# Mutating a nanobody against a NusG-like domain

The target is a bacterial NusG-like N-terminal domain-containing protein.

Target sequence: MLWYLLKTWEGKEKDLVDEIRRTVPPSVYDECFVIYQERIWRKQQRSVVHVEILFPGSVFLTCEDKGSSINRFEQVPAIAKLVATGSLTILPMMREDGEFLGKISGKDHTVRLSYVQKDEQGKVCRITEPLQICRGQIEKYQFKKRYAMIRHRLWGEERAIVLGIILKEDAQRKLLYENMEVSVERGAGDFIRDHIEGGY

Starting nanobody: QVQLQESGGGLVQPGGSLRLSCTASESISDFRVIGWYRQISGKERELVARISTSFGITDYSDSVKGRFTITRDNTKNTVYLQMNSLKRGDTAVYYCNALTLSNGKLQNIWGQGTQVTVSS

The two are predicted to dock like this:
Amino acid sequence: MLWYLLKTWEGKEKDLVDEIRRTVPPSVYDECFVIYQERIWRKQQRSVVHVEILFPGSVFLTCEDKGSSINRFEQVPAIAKLVATGSLTILPMMREDGEFLGKISGKDHTVRLSYVQKDEQGKVCRITEPLQICRGQIEKYQFKKRYAMIRHRLWGEERAIVLGIILKEDAQRKLLYENMEVSVERGAGDFIRDHIEGGY
Amino acid sequence: QVQLQESGGGLVQPGGSLRLSCTASESISDFRVIGWYRQISGKERELVARISTSFGITDYSDSVKGRFTITRDNTKNTVYLQMNSLKRGDTAVYYCNALTLSNGKLQNIWGQGTQVTVSS
């Protein structure tokens, strides 16, 4: 599986994904997506899960490595037009970069919260995936802000990456994903759709 | 298209027990949260019980705590609601609900509902 990094303007990531899905034949690629992460925001007696873009300005595209078709995506006329107009820059990724991002973000391309447990002395004694995958690379924890910072090499450079964490007190509040969408459905009874509000 | 299939509803006397099942067409570990809501006639749909798939964190409405237990079987893609000490006020349509994430947005998936009637 080959990965491409498509660099675009911050705030234009979803527009680029939509454009590619509309204009590029599905036979050319496997998936085109943005990588998100989950974060905890504390509100009163609640801990609320929010979702944000992990790498602003970055879109990812995967395709099968068929040997003789290595540059097939880059030759698609719609893609060539976007490159020529400056709407995106295409970079191939190292195999290791794609493997790492695939491991931490999973099928839905979202890095889930990791549980971090502290002992009585305030020292971290247990972590779960996806953060556990990066355990040797953790530079620091910011418990009040509910993140861990790792340092990892991606596309040729060491990068500080902030990943969301959840603590025991968040779990005990019983109020995760409170801004869930509730569908309104006819025939089974009407439901009021709750919308996720908030920004980053 | 993810689908949820409920079963196990029916008629039961006060003090009795039922077990509801919800089977998903995909792995339940792919959801963020899965659980049960109910709609009592003339009222809005309300949470009964839910479980976080990553952490196993459960959340129960106060009206069912100590009587209802939510569990899961990842190998069968199934979530169960064990309902004990049933009361007439538990009479409702029970809906399975899953919270999934697609393109950075949280989305609800609902089952068709199963009727639970508590009556002598």
């Amino acid at each position: 599986m080959l990965w491409y990094l498509l660099k675009t303007w911050e705030g234009k990531e979803k527009d680029l994904v939509d454009e590619i899905r509309r204009t590029v034949p599905p036979s050319v690629y496997d998936e085109c997506f943005v990588i998100y992460q989950e974060r905890i925001w504390r509100k009163q007696q609640r801990s609320v899960v929010h979702v944000e873009i992990l790498f602003p300005g970055s879109v990812f595209l995967t395709c099968e490595d068929k040997g003789s078709s290595i540059n097939r995506f880059e030759q698609v006329p719609a893609i060539a037009k976007l490159v020529a107009t400056g709407s995106l820059t295409i970079l191939p990724m190292m195999r290791e970069d794609g493997e790492f991002l695939g491991k931490i973000s999973g099928k839905d391309h979202t890095v889930r919260l990791s549980y971090v447990q502290k002992d009585e002395q305030g020292k971290v004694c247990r972590i779960t995936e996806p953060l556990q995958i990066c355990r040797g690379q953790i530079e620091k924890y910011q418990f009040k802000k509910r993140y861990a910072m790792i340092r990892h090499r991606l596309w040729g450079e060491e990068r500080a990456i902030v990943l969301g964490i959840i603590l025991k007190e968040d779990a005990q509040r019983k109020l995760l994903y409170e801004n869930m969408e509730v569908s309104v459905e006819r025939g089974a009874g009407d439901f009021i759709r709750d919308h996720i509000e908030g920004g980053y | 298209q993810v689908q949820l299939q409920e079963s196990g509803g029916g008629l039961v006397q006060p003090g009795g027990s039922l077990r509801l099942s919800c089977t998903a067409s995909e792995s339940i570990s792919d959801f963020r949260v899965i659980g049960w809501y109910r709609q009592i006639s003339g009222k809005e749909r309300e949470l009964v019980a839910r479980i976080s798939t990553s952490f196993g964190i459960t959340d129960y409405s106060d009206s069912v705590k100590g009587r209802f237990t939510i569990t899961r079987d990842n190998t069968k893609n199934t979530v169960y609601l064990q309902m004990n000490s049933l009361k007439r006020g538990d009479t409702a349509v029970y809906y399975c609900n899953a919270l999934t994430l697609s393109n950075g947005k949280l989305q609800n998936i609902w089952g068709q509902g199963t009727q639970v009637t508590v009556s002598s």

The site spans strands, loops and a little helix. In the binder's first antigen-binding loop, CDR1, Asp30 and Arg32 face a charged patch made of target Glu38, Lys107, Asp108 and Arg112. CDR2 meets the target's hydrophobic Leu113, Tyr115 and Ile166, while CDR3 rests against its Tyr177 and Met180. Numbering runs sequentially along each chain, without an antibody scheme.

Each step mutates the parent sequence, meaning the best design so far. Mutated residues are always the binder's, and the partners they touch are the target's. All structures and binding effects here are computed estimates that have not been tested experimentally.

## Step 1: Ser54 to Glu

Ser54 in CDR2 hydrogen-bonds to target Arg112. Is there a binding penalty for making it Glu?

Result: Yes, a penalty is predicted, so the parent stays.

Glutamate looks like a natural partner for arginine, but the variant cannot be placed reliably on the target, leaving the cause unclear.

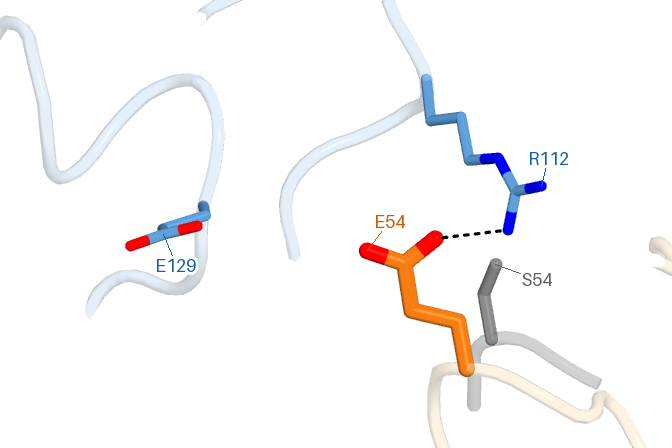
Ser54 to Glu, with the old side chain in gray, the new one in orange and target Arg112 and Glu129 in blue. In every panel, a dashed line is a polar contact in that particular model; the description keeps to bonds found in a majority of the models.

## Step 2: Arg32 to Tyr and Leu106 to Pro

Arg32 forms salt bridges with target Glu38 and Asp108, and both it and CDR3's Leu106 lean on Tyr177. Is a version with Tyr32 and Pro106 a better binder than the parent?

Result: No, it is predicted to be far poorer and is dropped.

No dependable binding position emerges. Tyrosine cannot form salt bridges and proline restricts the backbone, so either could be responsible.

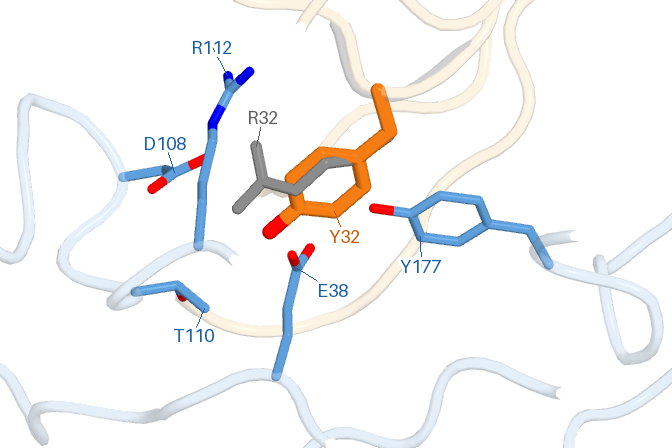
Arg32 to Tyr, overlaid on the parent's pose, with target Glu38, Asp108 and Tyr177.

## Step 3: Ser52 to Phe and Leu106 to Val

Ser52 in CDR2 has no consistent partner, while Leu106 touches target Tyr177. Would the nanobody bind better or worse with Phe52 and Val106?

Result: Better, in the prediction. Both mutations join the parent sequence.

Phe52 settles against target Leu175 and Tyr177, and Val106 still touches Tyr177. The binder shifts, its Arg32 gaining a hydrogen bond to the backbone of target Thr110. Burying an aromatic ring plausibly helps, though this step cannot separate the two mutations.

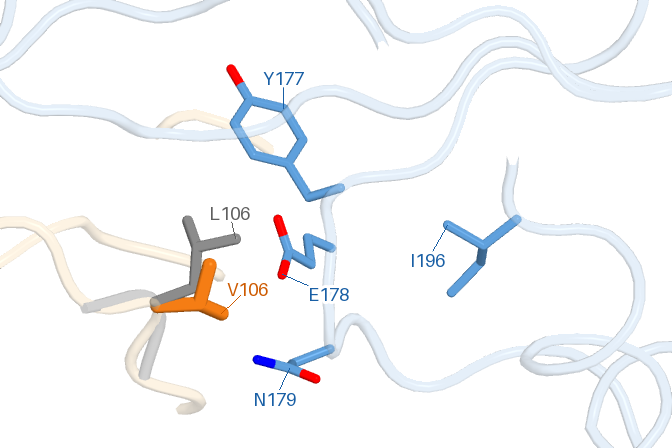
Leu106 to Val, with target Tyr177, Glu178 and Asn179.

## Step 4: Leu101 to Phe

Leu101 in CDR3 sits against target Glu38, Val51 and Thr110. What should we expect Phe to do to binding?

Result: It is predicted to weaken it a great deal. Leu101 stays.

The ring touches Tyr177 instead of Thr110, the binder moves, and its Leu99 loses target Met180. The extra bulk may disturb neighbouring contacts.

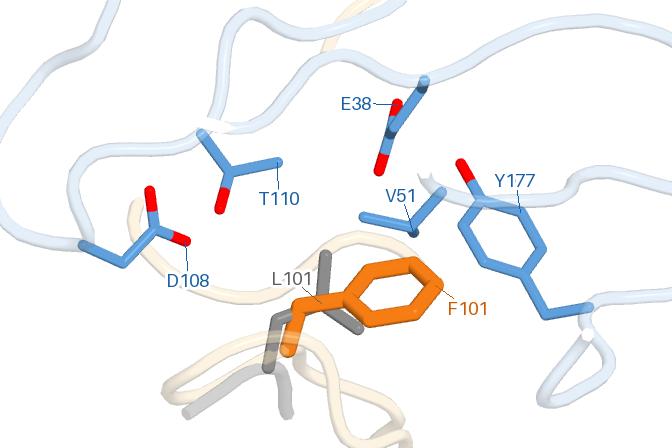
Leu101 to Phe, with target Glu38, Val51, Thr110 and Tyr177.

## Step 5: Phe55 to Trp

Phe55 in CDR2 lies on target Leu113 and Ile166. Would the Trp variant be a stronger or weaker candidate?

Result: Stronger, as modelled. Trp55 is carried forward.

In a shifted pose, tryptophan keeps both contacts, reaches Tyr115 and Leu175, and hydrogen-bonds to the Leu113 backbone. Its broader ring and NH donor probably suit this hydrophobic patch with an accessible backbone.

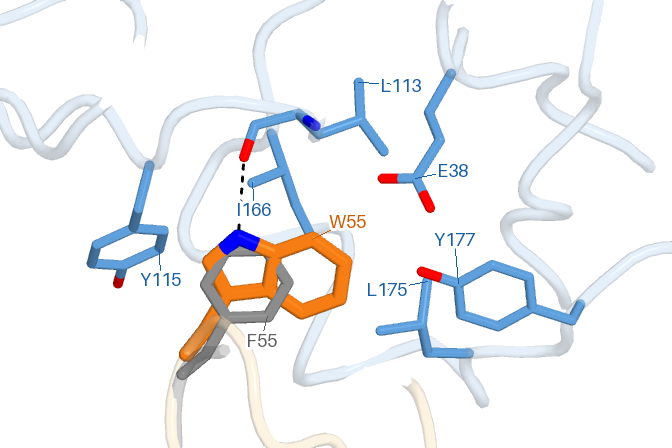
Phe55 to Trp, with target Leu113, Tyr115, Ile166 and Leu175.

## Step 6: Arg32 to Lys and Phe52 to Tyr

Arg32 links target Glu38, Asp108 and the Thr110 backbone, while Phe52 touches Leu175, Tyr177 and Met180. Is there any cost to switching to Lys32 and Tyr52?

Result: Yes, a large predicted one. Neither is kept.

The variant's placement is too uncertain to read contacts from. Lysine offers less extensive hydrogen bonding than arginine, and tyrosine brings a hydroxyl to a greasy surface, so either might matter.

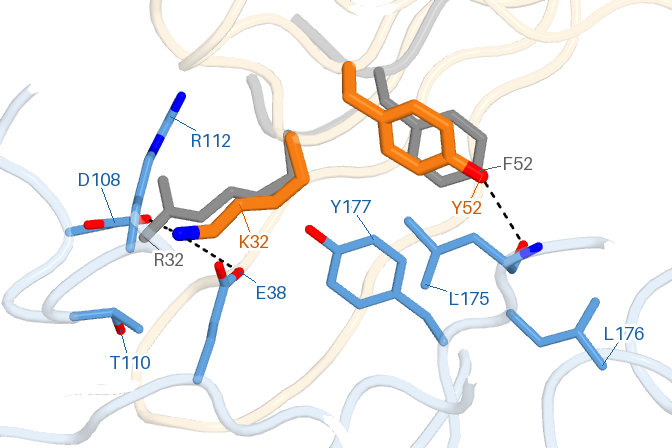
Arg32 to Lys and Phe52 to Tyr, with target Glu38, Asp108, Leu175 and Tyr177.

## Step 7: Ser54 to Tyr

Ser54 still hydrogen-bonds to target Arg112. Does a Tyr version outdo the parent?

Result: No, it is a poorer binder by prediction, and serine remains.

Tyr54 lies against Arg112 and hydrogen-bonds to the Glu129 backbone. However, the pose moves, and binder positions 54 and 29 both lose their hydrogen bonds to Arg112, which may outweigh the gain.

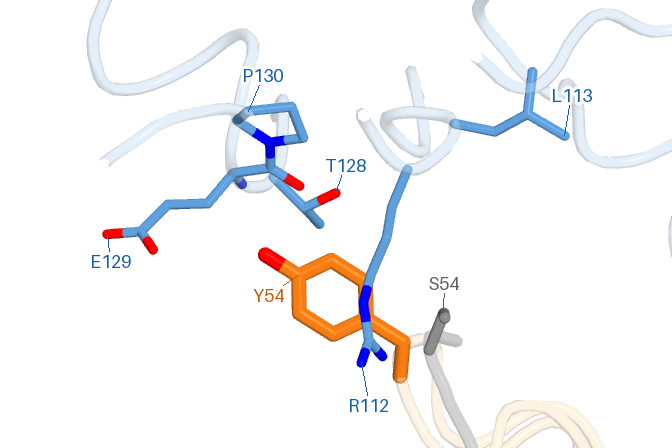
Ser54 to Tyr, with target Arg112 and Glu129.

## Step 8: Phe52 to Leu and Asn103 to Met

Phe52 covers target Leu175, Tyr177 and Met180, while CDR3's Asn103 hydrogen-bonds to Arg21 and, through its own backbone, to Tyr36. Would binding be better or worse with Leu52 and Met103?

Result: Much worse, as computed. The parent is unchanged.

Leu52 only grazes Leu175, and Met103 keeps the Tyr36 bond but loses Arg21. The binder also shifts, its Val33 and Leu99 leaving target Met180. Both mutations could contribute.

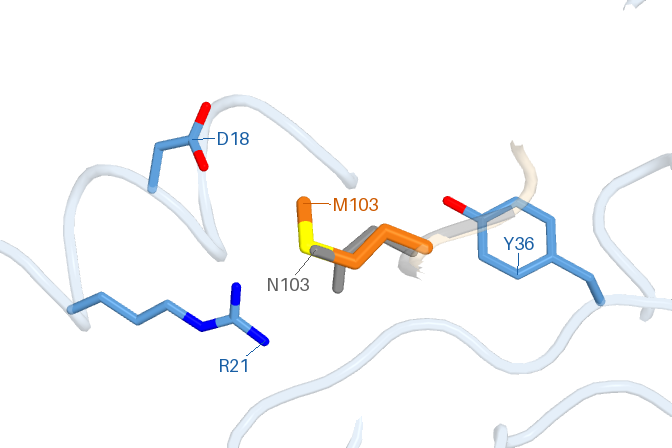
Asn103 to Met, with target Asp18, Arg21 and Tyr36.

## Step 9: Asn103 to Leu

Here Asn103, the partner of target Arg21 and Tyr36, changes alone. What is Leu likely to do to binding strength?

Result: It is expected to weaken it sharply and is discarded.

Leu103 makes neither hydrogen bond, and in the altered pose binder Arg32 loses its bond to target Thr110. This spot seems to need a polar side chain.

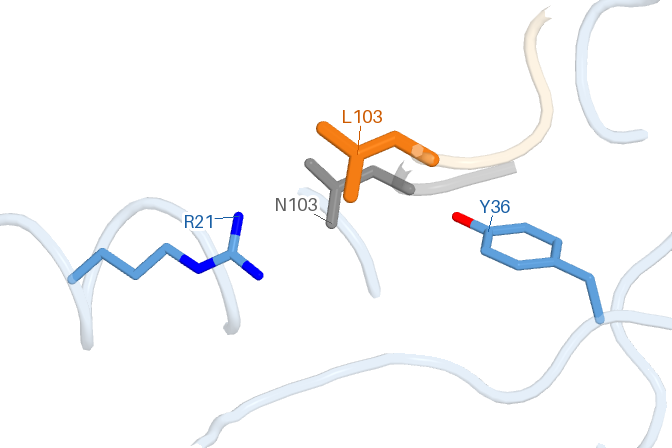
Asn103 to Leu, with target Arg21 and Tyr36.

## Step 10: Asn103 to Asp

Asn103 meets target Arg21 with a neutral amide and Tyr36 with its backbone. Does Asp make a stronger or weaker candidate?

Result: Stronger, the prediction suggests. Asp103 enters the parent sequence.

The Arg21 contact becomes a salt bridge, and the Tyr36 bond survives. Aspartate likely helps by adding a complementary charge in nearly the same shape.

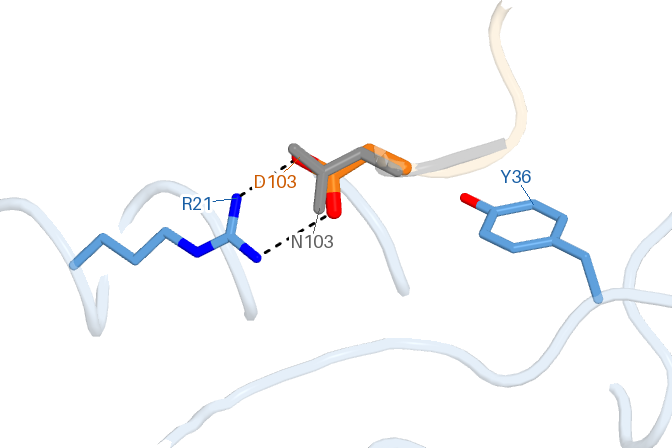
Asn103 to Asp, with target Arg21 and Tyr36.

## Step 11: Lys105 to Arg

Lys105 in CDR3 makes no lasting contact with the target. Any binding penalty from Arg?

Result: None is predicted, and no bonus either. Lys105 stays.

Arg105 comes near the similarly positive target Lys14, while binder Phe52 picks up target Leu176. These effects may be small or may cancel.

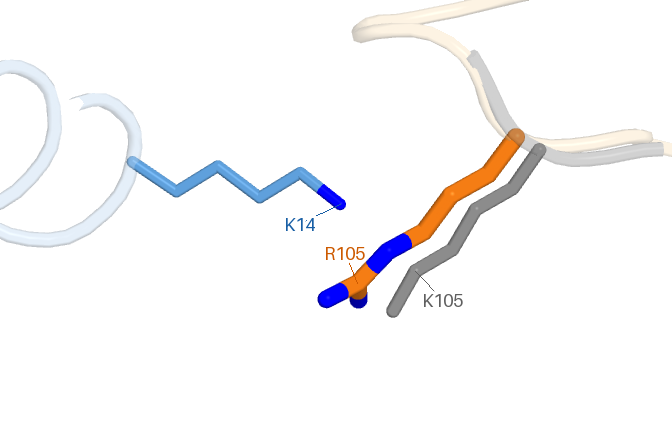
Lys105 to Arg, with target Lys14.

## Step 12: Asp30 to Trp and Gly104 to Asp

Asp30 forms a salt bridge with target Lys107, and CDR3's Gly104 just brushes Tyr36 and Val51. Is the version with Trp30 and Asp104 the better binder?

Result: No, it is modelled as poorer, so both are left behind.

Trp30 rests on Lys107 and Asp108, while Asp104 pairs with Lys14 and presses on Tyr36 and Val51. The Lys107 salt bridge disappears, as do the bonds from binder Arg32 to target Thr110 and binder Asp103 to target Tyr36. Those losses may dominate, but neither mutation can be singled out.

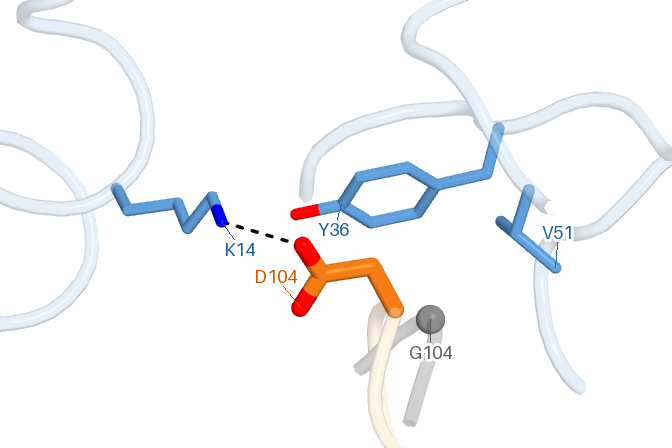
Gly104 to Asp, with target Lys14, Tyr36 and Val51.

## Step 13: Ser29 to Gly

Ser29 in CDR1 uses its backbone to hydrogen-bond to target Arg112. Would the nanobody bind better or worse with Gly?

Result: Neither, as predicted binding is similar. Ser29 is retained.

Glycine makes the same backbone bond, suggesting that the side chain contributes little.

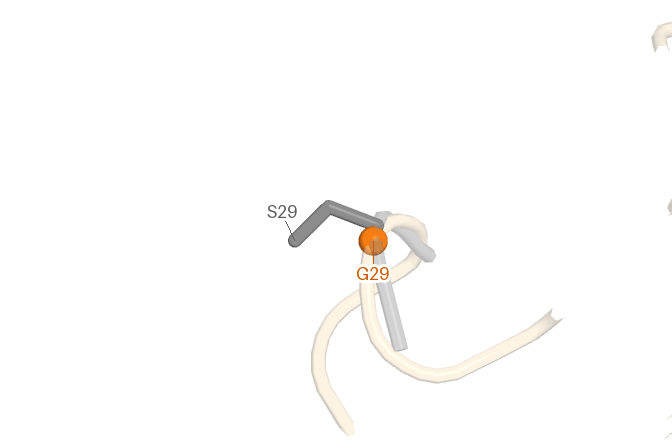
Ser29 to Gly, with no target residue near enough to draw.

## Step 14: Trp55 to Phe

Trp55 touches target Leu113, Ile166 and Leu175 and bonds to the Leu113 backbone. What would you expect from going back to Phe?

Result: Probably weaker binding, according to the model. Trp55 stays.

Phenylalanine loses the hydrogen bond and Leu175. A new bond from binder Thr53 to target Arg112 apparently fails to compensate, and the outcome agrees with step 5.

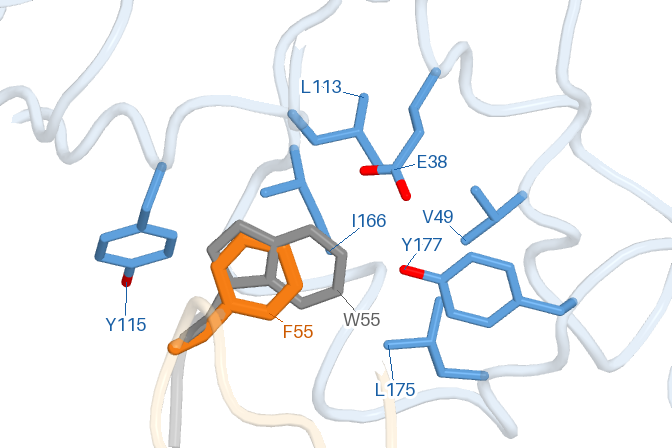
Trp55 to Phe, with target Leu113, Ile166 and Leu175.

## Step 15: Arg50 to Gly and Leu101 to Phe

Arg50 in CDR2 touches target Met180 and sits near the positive Lys174, while Leu101 contacts Val51 and Thr110. Would Gly50 with Phe101 be a stronger or weaker candidate?

Result: Far weaker, by prediction. The pair is rejected.

Gly50 loses touch with the target, and Phe101 adds Asp108 and Met180. The binder shifts, breaking its Arg32 bond to Thr110 and its Phe52 contact with Leu175. Step 4 makes Phe101 a suspect, although Gly50 may share the blame.

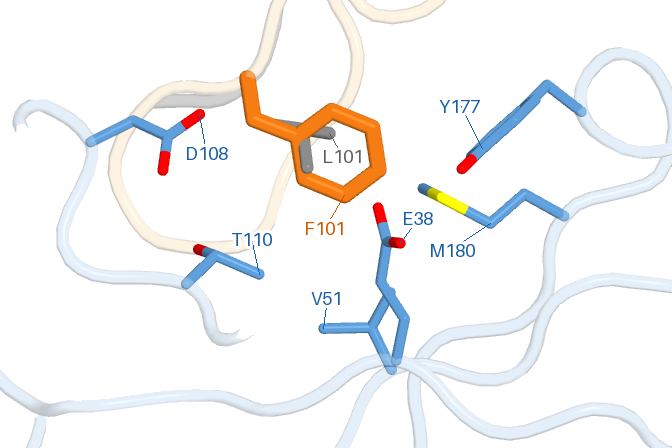
Leu101 to Phe, with target Val51, Asp108, Thr110 and Met180.

## Step 16: Phe52 to Ser

Phe52 rests on target Leu175 and Tyr177. Does restoring Ser carry a penalty?

Result: Yes, a heavy one is predicted. Phe52 is kept.

Serine holds neither contact, and the pose changes. This isolates position 52 and suggests that its ring drives much of the gain in step 3.

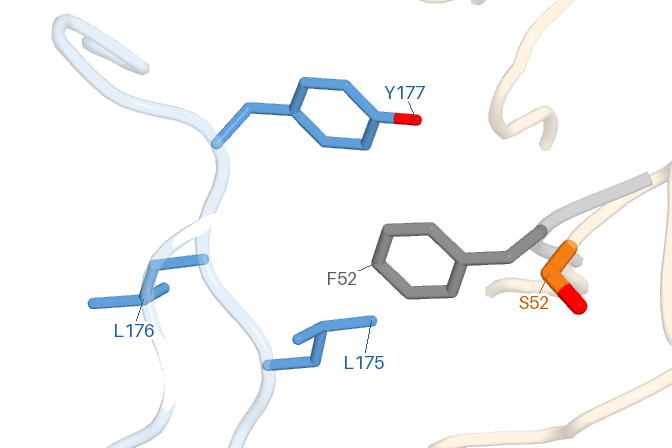
Phe52 to Ser, with target Leu175, Leu176 and Tyr177.

## Step 17: Ser54 to Leu

Ser54 offers its hydroxyl to target Arg112. Is the Leu version a better binder than the parent?

Result: No, it is computed to be poorer. Ser54 stays.

Leucine touches Arg112 without hydrogen-bonding to it. Since Glu and Tyr also fall short, the position probably prefers something both small and polar.

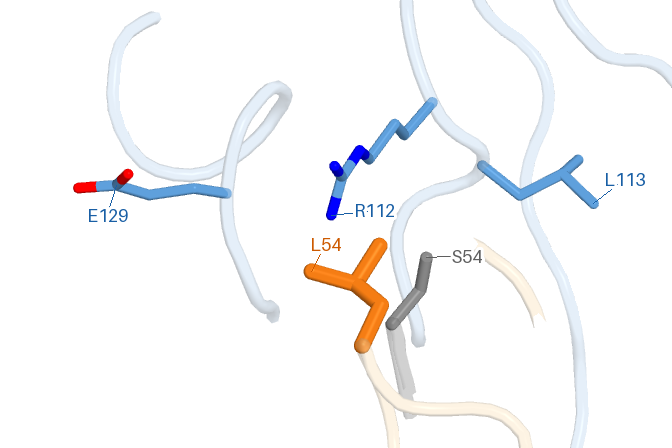
Ser54 to Leu, with target Arg112, Leu113 and Glu129.

## The final design

The best design comes from step 10 and carries Ser52 to Phe, Phe55 to Trp, Asn103 to Asp and Leu106 to Val. It is predicted to bind far better than the start, with a confidently modelled interface.

Final sequence: QVQLQESGGGLVQPGGSLRLSCTASESISDFRVIGWYRQISGKERELVARIFTSWGITDYSDSVKGRFTITRDNTKNTVYLQMNSLKRGDTAVYYCNALTLSDGKVQNIWGQGTQVTVSS

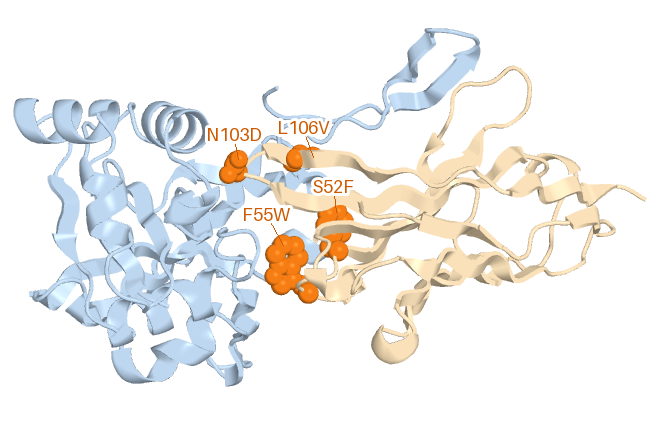
The final complex, with the target in pale blue, the binder in pale orange and side chains that differ from the start as orange spheres.

## What this target wants

The predictions favor two aromatic residues in the binder's CDR2: Phe52 against target Leu175 and Tyr177, and Trp55 over Leu113, Ile166 and Leu175, with a hydrogen bond to the Leu113 backbone.

They also favor closely matched polar partners. Binder Asp103 pairs with target Arg21, and the small Ser54 bonds to target Arg112. Binder Arg32 bridges target Glu38 and Asp108, and binder Asp30 meets target Lys107. These last two look worth keeping, though neither is mutated alone.

On the binder, the predictions argue against hydrophobic residues at 103, larger side chains at 54, a small one at 52 and Phe in place of Leu101. Positions 29 and 105 tolerate the mild changes tried, and Val106 has no demonstrated benefit of its own. A new contact is not enough by itself, so weigh it against whatever the mutation displaces.